# Mutating a minibinder against ScpB

The binder covers a largely helical face of ScpB, a subunit of the SMC-Scp complex from Actinomycetes. Much of this surface is nonpolar, lined with leucine, methionine and aromatic side chains, while one edge carries arginines and a glutamate.

Target sequence: MSPDIGYDDLSDDAVSDAALGDASLADGGADEGPLNEPAPAPVVADEDVPAALEAVLLVVDSPVTDEALATAVGRSAAEVRAHLLAIAQRLTEARSGIDLREFAGGWRFYTRDVFAPVVERFVMDGTQTRLSRAALETLAVVAYRQPVTRARISAVRGVNVDGVVRTLLARGLIEEEGTDSDTGGTLYRTTEMFLERMGLASLEDLPALGPLLPDVDAIDDE

Starting binder, 63 residues: SLTKKQLILLAAAILAVLLERNGIEFDENGDDDDDDDEFDEEDEDDFRRNRKALRKWFRKKRR

Backbone model:
Amino acid sequence: MSPDIGYDDLSDDAVSDAALGDASLADGGADEGPLNEPAPAPVVADEDVPAALEAVLLVVDSPVTDEALATAVGRSAAEVRAHLLAIAQRLTEARSGIDLREFAGGWRFYTRDVFAPVVERFVMDGTQTRLSRAALETLAVVAYRQPVTRARISAVRGVNVDGVVRTLLARGLIEEEGTDSDTGGTLYRTTEMFLERMGLASLEDLPALGPLLPDVDAIDDE
Amino acid sequence: SLTKKQLILLAAAILAVLLERNGIEFDENGDDDDDDDEFDEEDEDDFRRNRKALRKWFRKKRR
């Protein structure tokens, strides 16, 4: 009971480089030959094995076993392991920003831990450079009134703040600090990342609201 | 006279100026996702005025 229209499997995914086609609409004899043998592994000279391992490690997405690396360079797993340990030591002695580590049976490049703050700042700038005014208003309520519940934030702002609170949590600017004993609601406070983003050493460095009231503006140099 | 809303806008302007001084941009017209964003032209004008005054105030105080 099959439609004999093998012709059918096509239009959309058959459009590769020739747009036409695949010369074989029939599933047949011509197909079996091309399970070409993999090309022979390239010969890697003994002095080049460490560099070849580094090149492979550069392009992997996840930790790779000794055995897989050994296959890639045509050596025993024991020989490859010795090279990997030597590479890791060399990177450490050179104070490289790259650290080669074995974790859970696989090898991978990592950033060296002492540079984590630099890396994190770079990554975070790409994802947290924009806050709307609504987000700033909610963040300000937390910063000046912490610890504070979501219900209190919403009451102070006069609007629903669920999405903005979620955004501020996701961006690491506020965090949960426990439960209000009077209401049972979750309490929020600002984080160390908040202080870093504001350029403050501590919360006590926040400008007080009192000195910024209108009589300061009324002295006004406009 | 200052209302609760005006105090919140002033506090938000303080944070915005601190971010600017630390080299971080913010999106005045950005929308943070799913919340009902309370847009109001008068609030926007107050926010901008507060930031302008705060920039002057920080320069004059020199700390």

The binder has two helices joined by a long acidic loop. Its first helix lies across target Leu136, Ala140, Tyr144, Phe194 and Met198, and its second reaches target Arg133, Pro207 and Leu212. Every structure and outcome here comes from computational prediction, and no binding was measured. Each design is made from, and compared with, the best design so far.

## Design 1: Phe26Lys

Phe26Lys leaves predicted affinity about the same. The loop phenylalanine rests against target Leu136, whereas lysine only grazes target Arg130. The binder repositions, and its Asp27 loses a salt bridge to Arg130 while its Lys5 gains one to target Glu137. These changes may offset each other. The starting design stays.

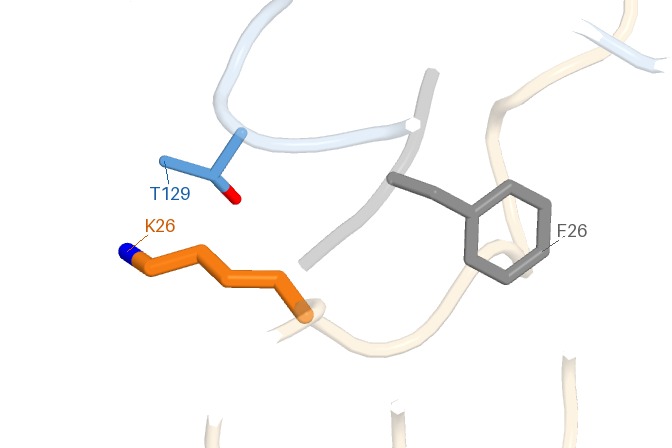
Phe26Lys near target Thr129, with the old binder laid onto the new pose, the old side chain gray, the new one orange and the target's residues blue. Throughout, dashed lines are the polar contacts of just the one model drawn; the description keeps to bonds found in a majority of the models.

## Design 2: Glu44Asn

With Glu44Asn, predicted affinity is essentially unchanged. This second-helix position trades its salt bridge with target Arg133 for a hydrogen bond to the same residue. The binder moves, and its Asp35 pairs with target Arg157. A neutral polar partner for Arg133 seems adequate here, but the mutation is not kept.

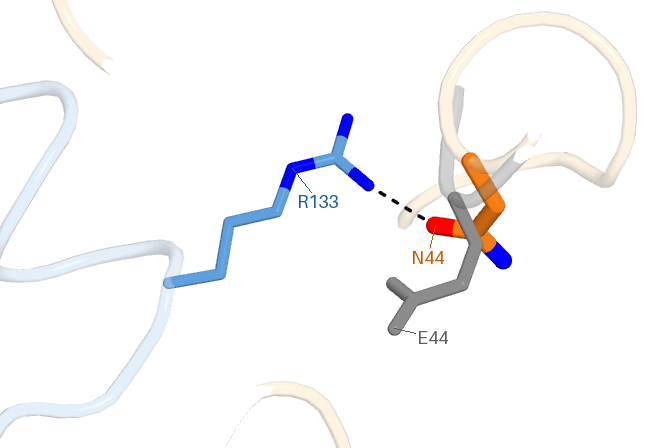
Glu44Asn beside target Arg133.

## Design 3: Leu7Ala, Leu18Met, Glu28Ser

Leu7Ala, Leu18Met and Glu28Ser together lower predicted affinity. Beforehand, Leu18 in the first helix sits against target Met198 and Leu200, while binder Leu7 and Glu28 only brush target Leu213 and Arg133, respectively. The mutant cannot be placed reliably on the target, so its contacts offer no explanation. All three are dropped.

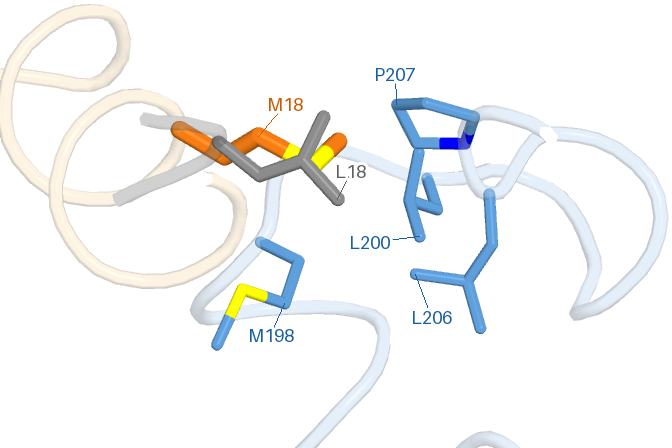
Leu18Met with target Met198, Leu200, Leu206 and Pro207.

## Design 4: Ala16Val, Asp40Tyr, Trp57Phe

Predicted affinity is lower with Ala16Val, Asp40Tyr and Trp57Phe. In the second helix, Trp57 leans on target Leu212, a contact the smaller phenylalanine does not hold as the binder resettles. Binder Tyr40 loses the aspartate's faint touch on target Arg133, and Val16 remains as marginal to target Leu136 as alanine was. The lost tryptophan contact is a plausible cause, though it is not tested alone. The set is discarded.

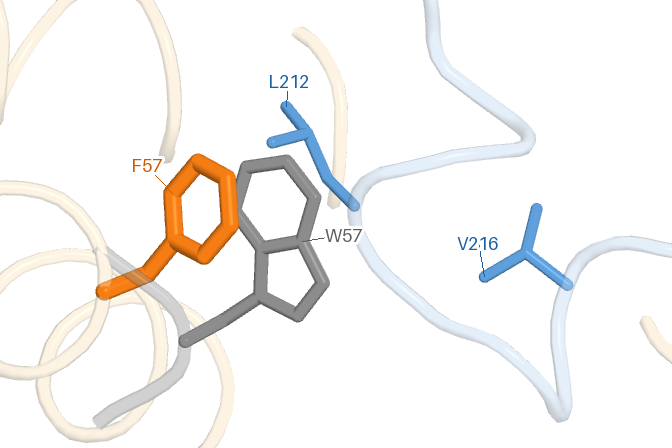
Trp57Phe near target Leu212 and Val216.

## Design 5: Phe39Met

Phe39Met makes no appreciable difference to predicted affinity. The loop phenylalanine hardly reaches target Arg133, while the flexible methionine lies against it in an altered binding position. An arginine's long side chain can support such nonpolar contact, but this one brings no evident benefit, and Phe39 stays.

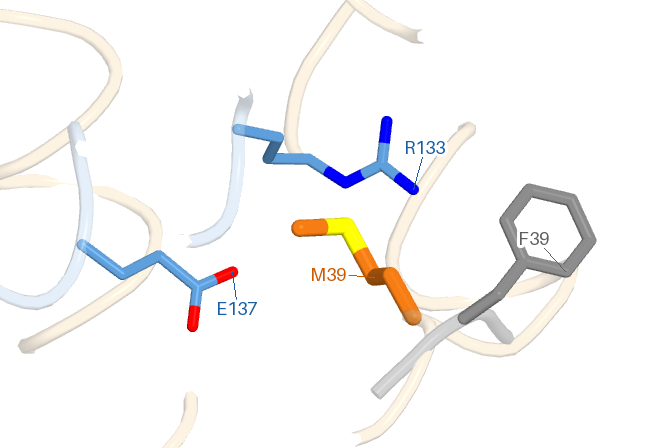
Phe39Met with target Arg133 and Glu137.

## Design 6: Ile14Met

Ile14Met gives higher predicted affinity. In the first helix, isoleucine contacts target Pro207 and Leu212, and methionine keeps only Pro207. The binder adjusts its position, bringing its Asn22 against target Gly199. Since the mutated residue gains no partner, the benefit may come from an unbranched side chain letting the helix seat better. This becomes the best design so far.

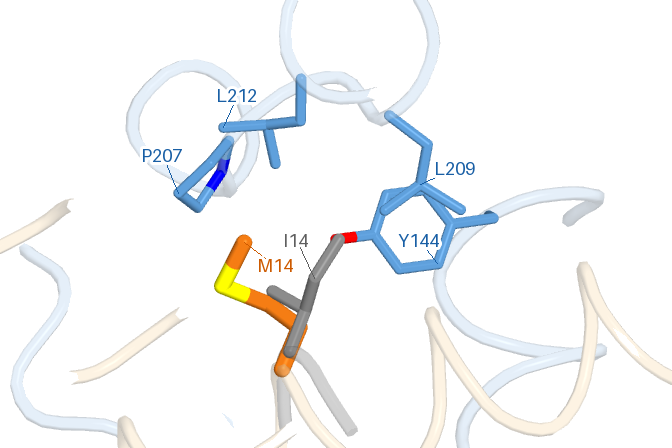
Ile14Met among target Tyr144, Pro207, Leu209 and Leu212.

## Design 7: Lys52Arg

Predicted affinity holds level with Lys52Arg. This second-helix position stays positive, and neither side chain engages the target consistently. Binder Ala11 picks up a contact with target Leu209, without evident effect. The mutation is not carried forward.

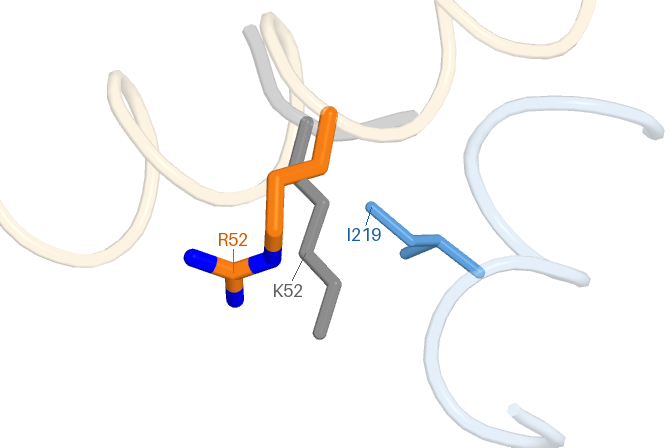
Lys52Arg with target Ile219.

## Design 8: Asp43Gln, Phe47Asp

The pair Asp43Gln and Phe47Asp makes predicted affinity much lower. Both lie in the second helix, where Phe47 rests on target Arg133 and Asp43 only skims it. An aspartate might seem a natural partner for arginine, yet no reliable binding arrangement emerges. Losing the ring's broad nonpolar surface may be responsible, although the two mutations cannot be separated. Neither is kept.

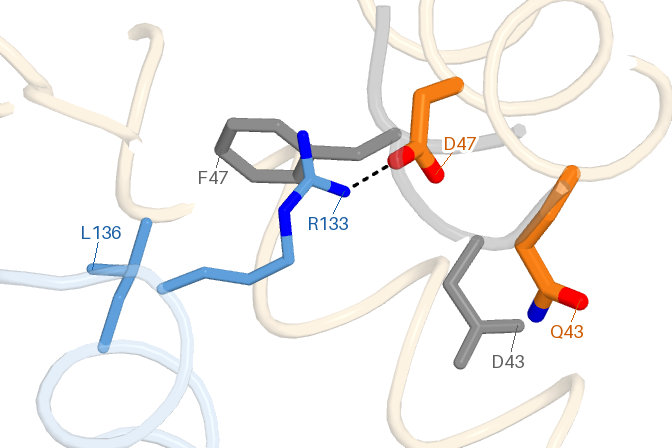
Phe47Asp and Asp43Gln with target Arg133 and Leu136.

## Design 9: Asp27Ser, Leu54Phe

Predicted affinity is far lower after Asp27Ser and Leu54Phe. Loop Ser27 still touches target Arg130 and adds a backbone hydrogen bond with target Leu131, but it cannot keep the aspartate's salt bridge. In the second helix, Phe54 loses the leucine's light contact with target Leu212.

The binder also moves, breaking the contacts of its Leu15 with target Phe194, its Leu18 with target Leu200 and its Asn22 with the backbone of target Glu196. This loosening of the first helix may explain the drop. Both mutations are discarded.

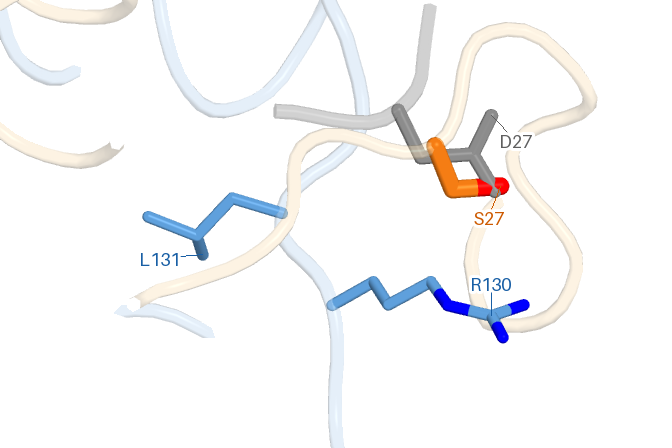
Asp27Ser beside target Arg130 and Leu131.

## Design 10: Leu15Val

On its own, Leu15Val lowers predicted affinity. Leucine extends from the first helix into a pocket formed by target Leu139, Ala140, Phe194 and Met198. The shorter valine reaches only Ala140 and Met198, and binder Leu18 also lets go of target Leu200. Valine probably leaves the pocket underfilled, so leucine stays.

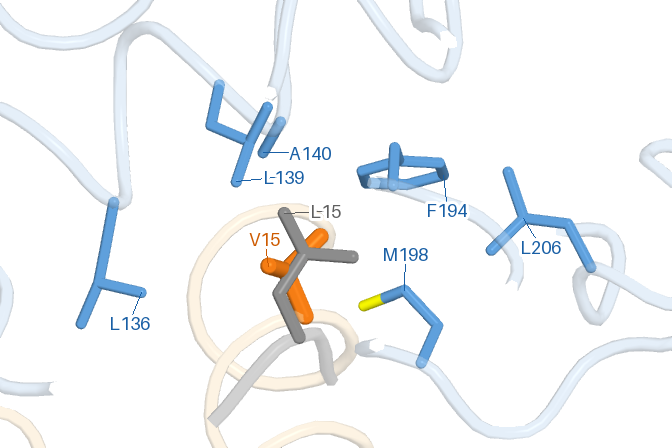
Leu15Val among target Leu136, Leu139, Ala140, Phe194, Met198 and Leu206.

## Design 11: Lys5Gln, Ala12Val, Asp40Asn

Combining Lys5Gln, Ala12Val and Asp40Asn yields lower predicted affinity. In the first helix, Gln5 gives up the lysine's salt bridge with target Glu137, though it also removes a positive charge near target Arg157. Binder Val12 touches target Leu136 and Glu137 just as alanine does, and loop Asn40 loses a slight contact with target Arg133. Binder Asp37 also stops pairing with Arg157. Lost charge pairs may account for the result, and the set is dropped.

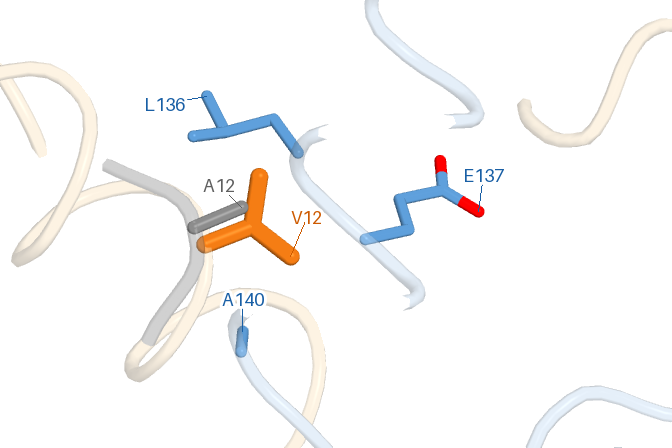
Ala12Val with target Leu136, Glu137 and Ala140.

## Design 12: Leu2Ile, Leu15Phe

Leu2Ile with Leu15Phe sends predicted affinity much lower. Near the binder's N-terminus, Ile2 loses the leucine's contact with target Leu213. Binder Phe15 keeps the leucine's partners and adds target Ala143, Tyr144 and Leu206. However, binder Leu18 leaves target Leu200, and binder Asn22 trades its hydrogen bond to the backbone of target Glu196 for one to Met198.

Touching more residues need not mean fitting better. The ring may crowd the pocket that valine underfills, although Ile2 could share the blame. Neither mutation is kept.

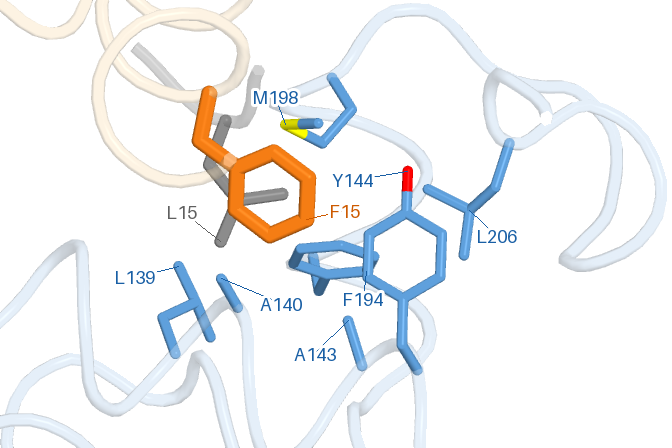
Leu15Phe among target Leu139, Ala140, Ala143, Tyr144, Phe194, Met198 and Leu206.

## Design 13: Ile8Thr, Phe39Trp

Predicted affinity is higher with Ile8Thr and Phe39Trp. In the first helix, Thr8 retains the isoleucine's contact with target Glu137 but gives up Val141 and Val156. Loop Trp39 lies against target Arg133 and Glu137 and hydrogen-bonds to the glutamate. Binder Phe47 switches from Arg133 to target Leu136.

Tryptophan offers a ring NH that phenylalanine and methionine lack, which could explain why this design improves and Phe39Met does not. Thr8 may contribute too. Both enter the best design so far.

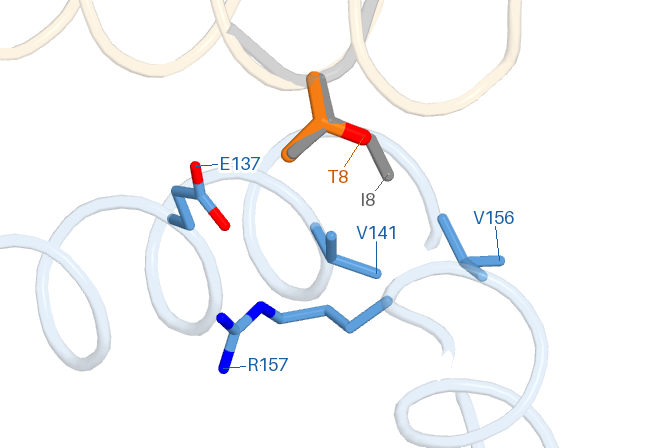
Ile8Thr with target Glu137, Val141, Val156 and Arg157.

## Design 14: Asn22Ile

Asn22Ile alone makes predicted affinity far lower. At the end of the first helix, the asparagine hydrogen-bonds to the backbone of target Glu196 and Arg197. Isoleucine still touches target Arg197, Met198 and Gly199 but has no polar group to make those bonds. The binder is displaced, and its Leu7 and Leu18 lose target Leu209 and Leu200, respectively. The amide appears to anchor the helix, and it stays.

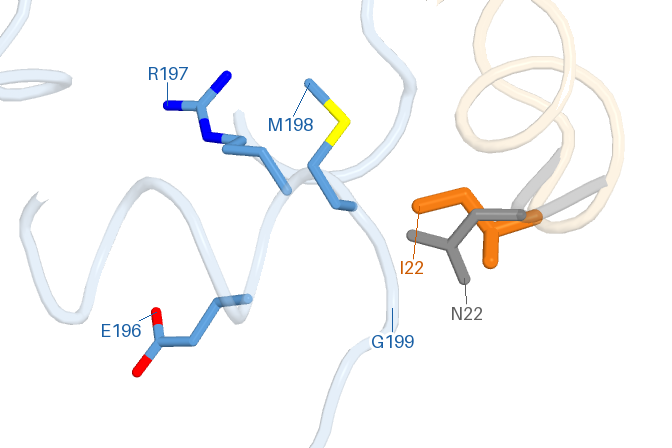
Asn22Ile beside target Glu196, Arg197, Met198 and Gly199.

## Design 15: Glu28Gln, Phe58Trp

Much lower predicted affinity follows Glu28Gln and Phe58Trp. Loop Glu28 now forms a salt bridge with target Arg133, which the neutral glutamine scarcely contacts. In the second helix, Trp58 sits more fully against target Pro207 than phenylalanine does, but binder Leu7 loses target Leu209. Either the missing charge or the added bulk could be the cause, and both mutations are dropped.

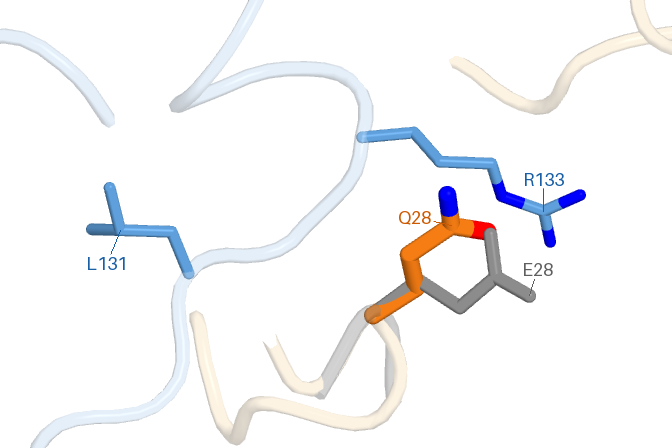
Glu28Gln near target Leu131 and Arg133.

## Design 16: Asp35Glu, Lys52Arg

Asp35Glu and Lys52Arg leave predicted affinity roughly where it was. Loop Asp35 touches target Ala134 and Val164 and pairs with target Arg157, whereas the longer glutamate holds none of these. Binder position 52 again has no lasting partner. New contacts, including binder Leu10 with target Val216, may compensate. The best design so far is unchanged.

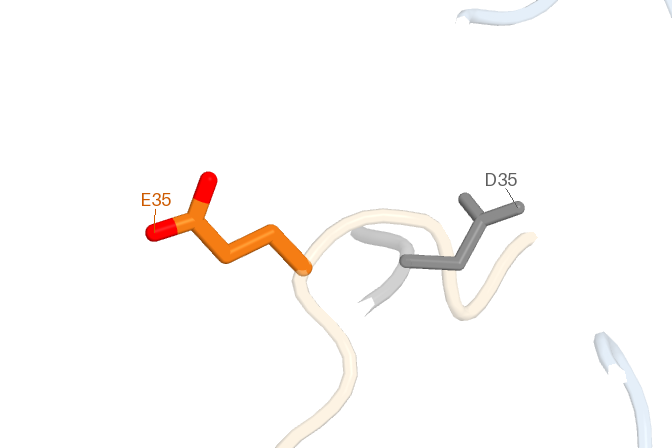
Asp35Glu with the old binder laid onto the new pose and no target residue close enough to be drawn.

## Design 17: Glu25Pro, Asp36Glu, Glu38Asn

Glu25Pro, Asp36Glu and Glu38Asn, all in the long loop, give higher predicted affinity. Position 38 goes from having no stable partner to hydrogen-bonding with the backbone of target Arg157 and resting against target Val159. Binder Glu36 comes just within reach of target Ala134, Arg157 and Val159, and Pro25, like the glutamate before it, only brushes target Thr129.

As the binder resettles, its Phe26 and Asp37 meet target Arg133, while its Asp27 leaves Thr129 and Arg130. The new hydrogen bond and a loop stiffened by proline may both help, though no mutation is isolated. All three are kept.

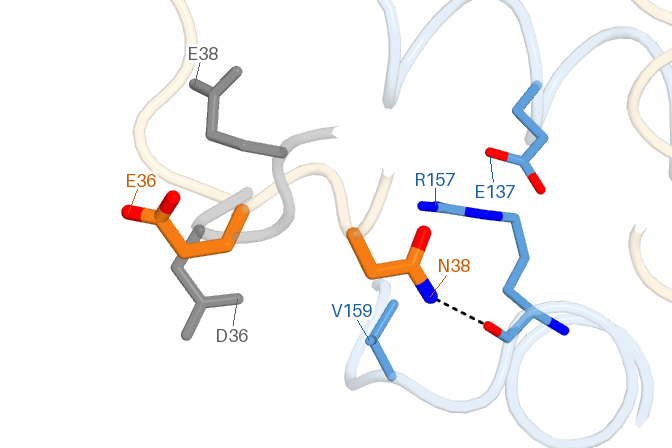
Asp36Glu and Glu38Asn with target Glu137, Arg157 and Val159.

## The final design

Design 17 is the best overall, carrying Ile8Thr, Ile14Met, Glu25Pro, Asp36Glu, Glu38Asn and Phe39Trp. Its predicted affinity is far higher than that of the starting binder, and its interface is modelled with confidence.

Final sequence: SLTKKQLTLLAAAMLAVLLERNGIPFDENGDDDDDEDNWDEEDEDDFRRNRKALRKWFRKKRR

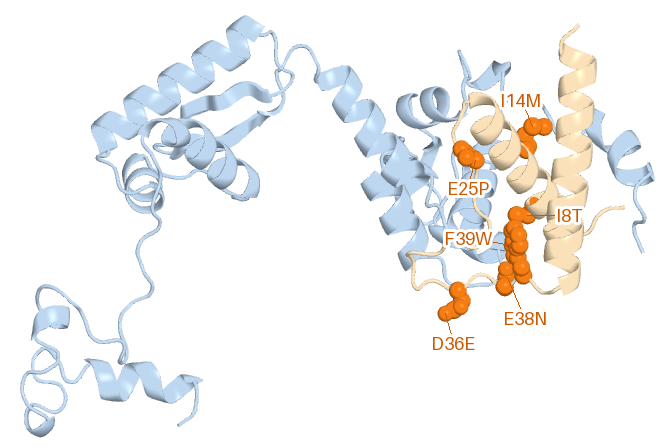
The final complex, with the target pale blue, the binder pale orange and the side chains that differ from the start shown as orange spheres.

## What this target wants

The predictions favor a first helix with well-fitted nonpolar side chains and a polar anchor at its end. Binder Leu15 suits the pocket of target Leu139, Ala140, Phe194 and Met198, with binder Leu18 and Leu19 covering its surroundings. Methionine is preferred to isoleucine at binder position 14, beside target Pro207. Binder Asn22 supplies hydrogen bonds to the backbone of target Glu196 and Arg197.

At the charged edge, the favored designs combine aromatic surface with polar partners. Binder Trp39 spans target Arg133 and Glu137, Lys5 pairs with Glu137, and Asn38 reaches the backbone of target Arg157. In the binder's second helix, Phe47 covers target Leu136 and Trp57 covers Pro207 and Leu212. The evidence for these residues comes from combined mutations and is less certain.

The predictions argue most directly against shrinking binder Leu15 or making Asn22 nonpolar. More tentatively, they disfavor a bulky ring at position 15, an acid in place of Phe47, and neutralizing loop acids that pair with target Arg130 or Arg133, although asparagine is tolerated at binder position 44.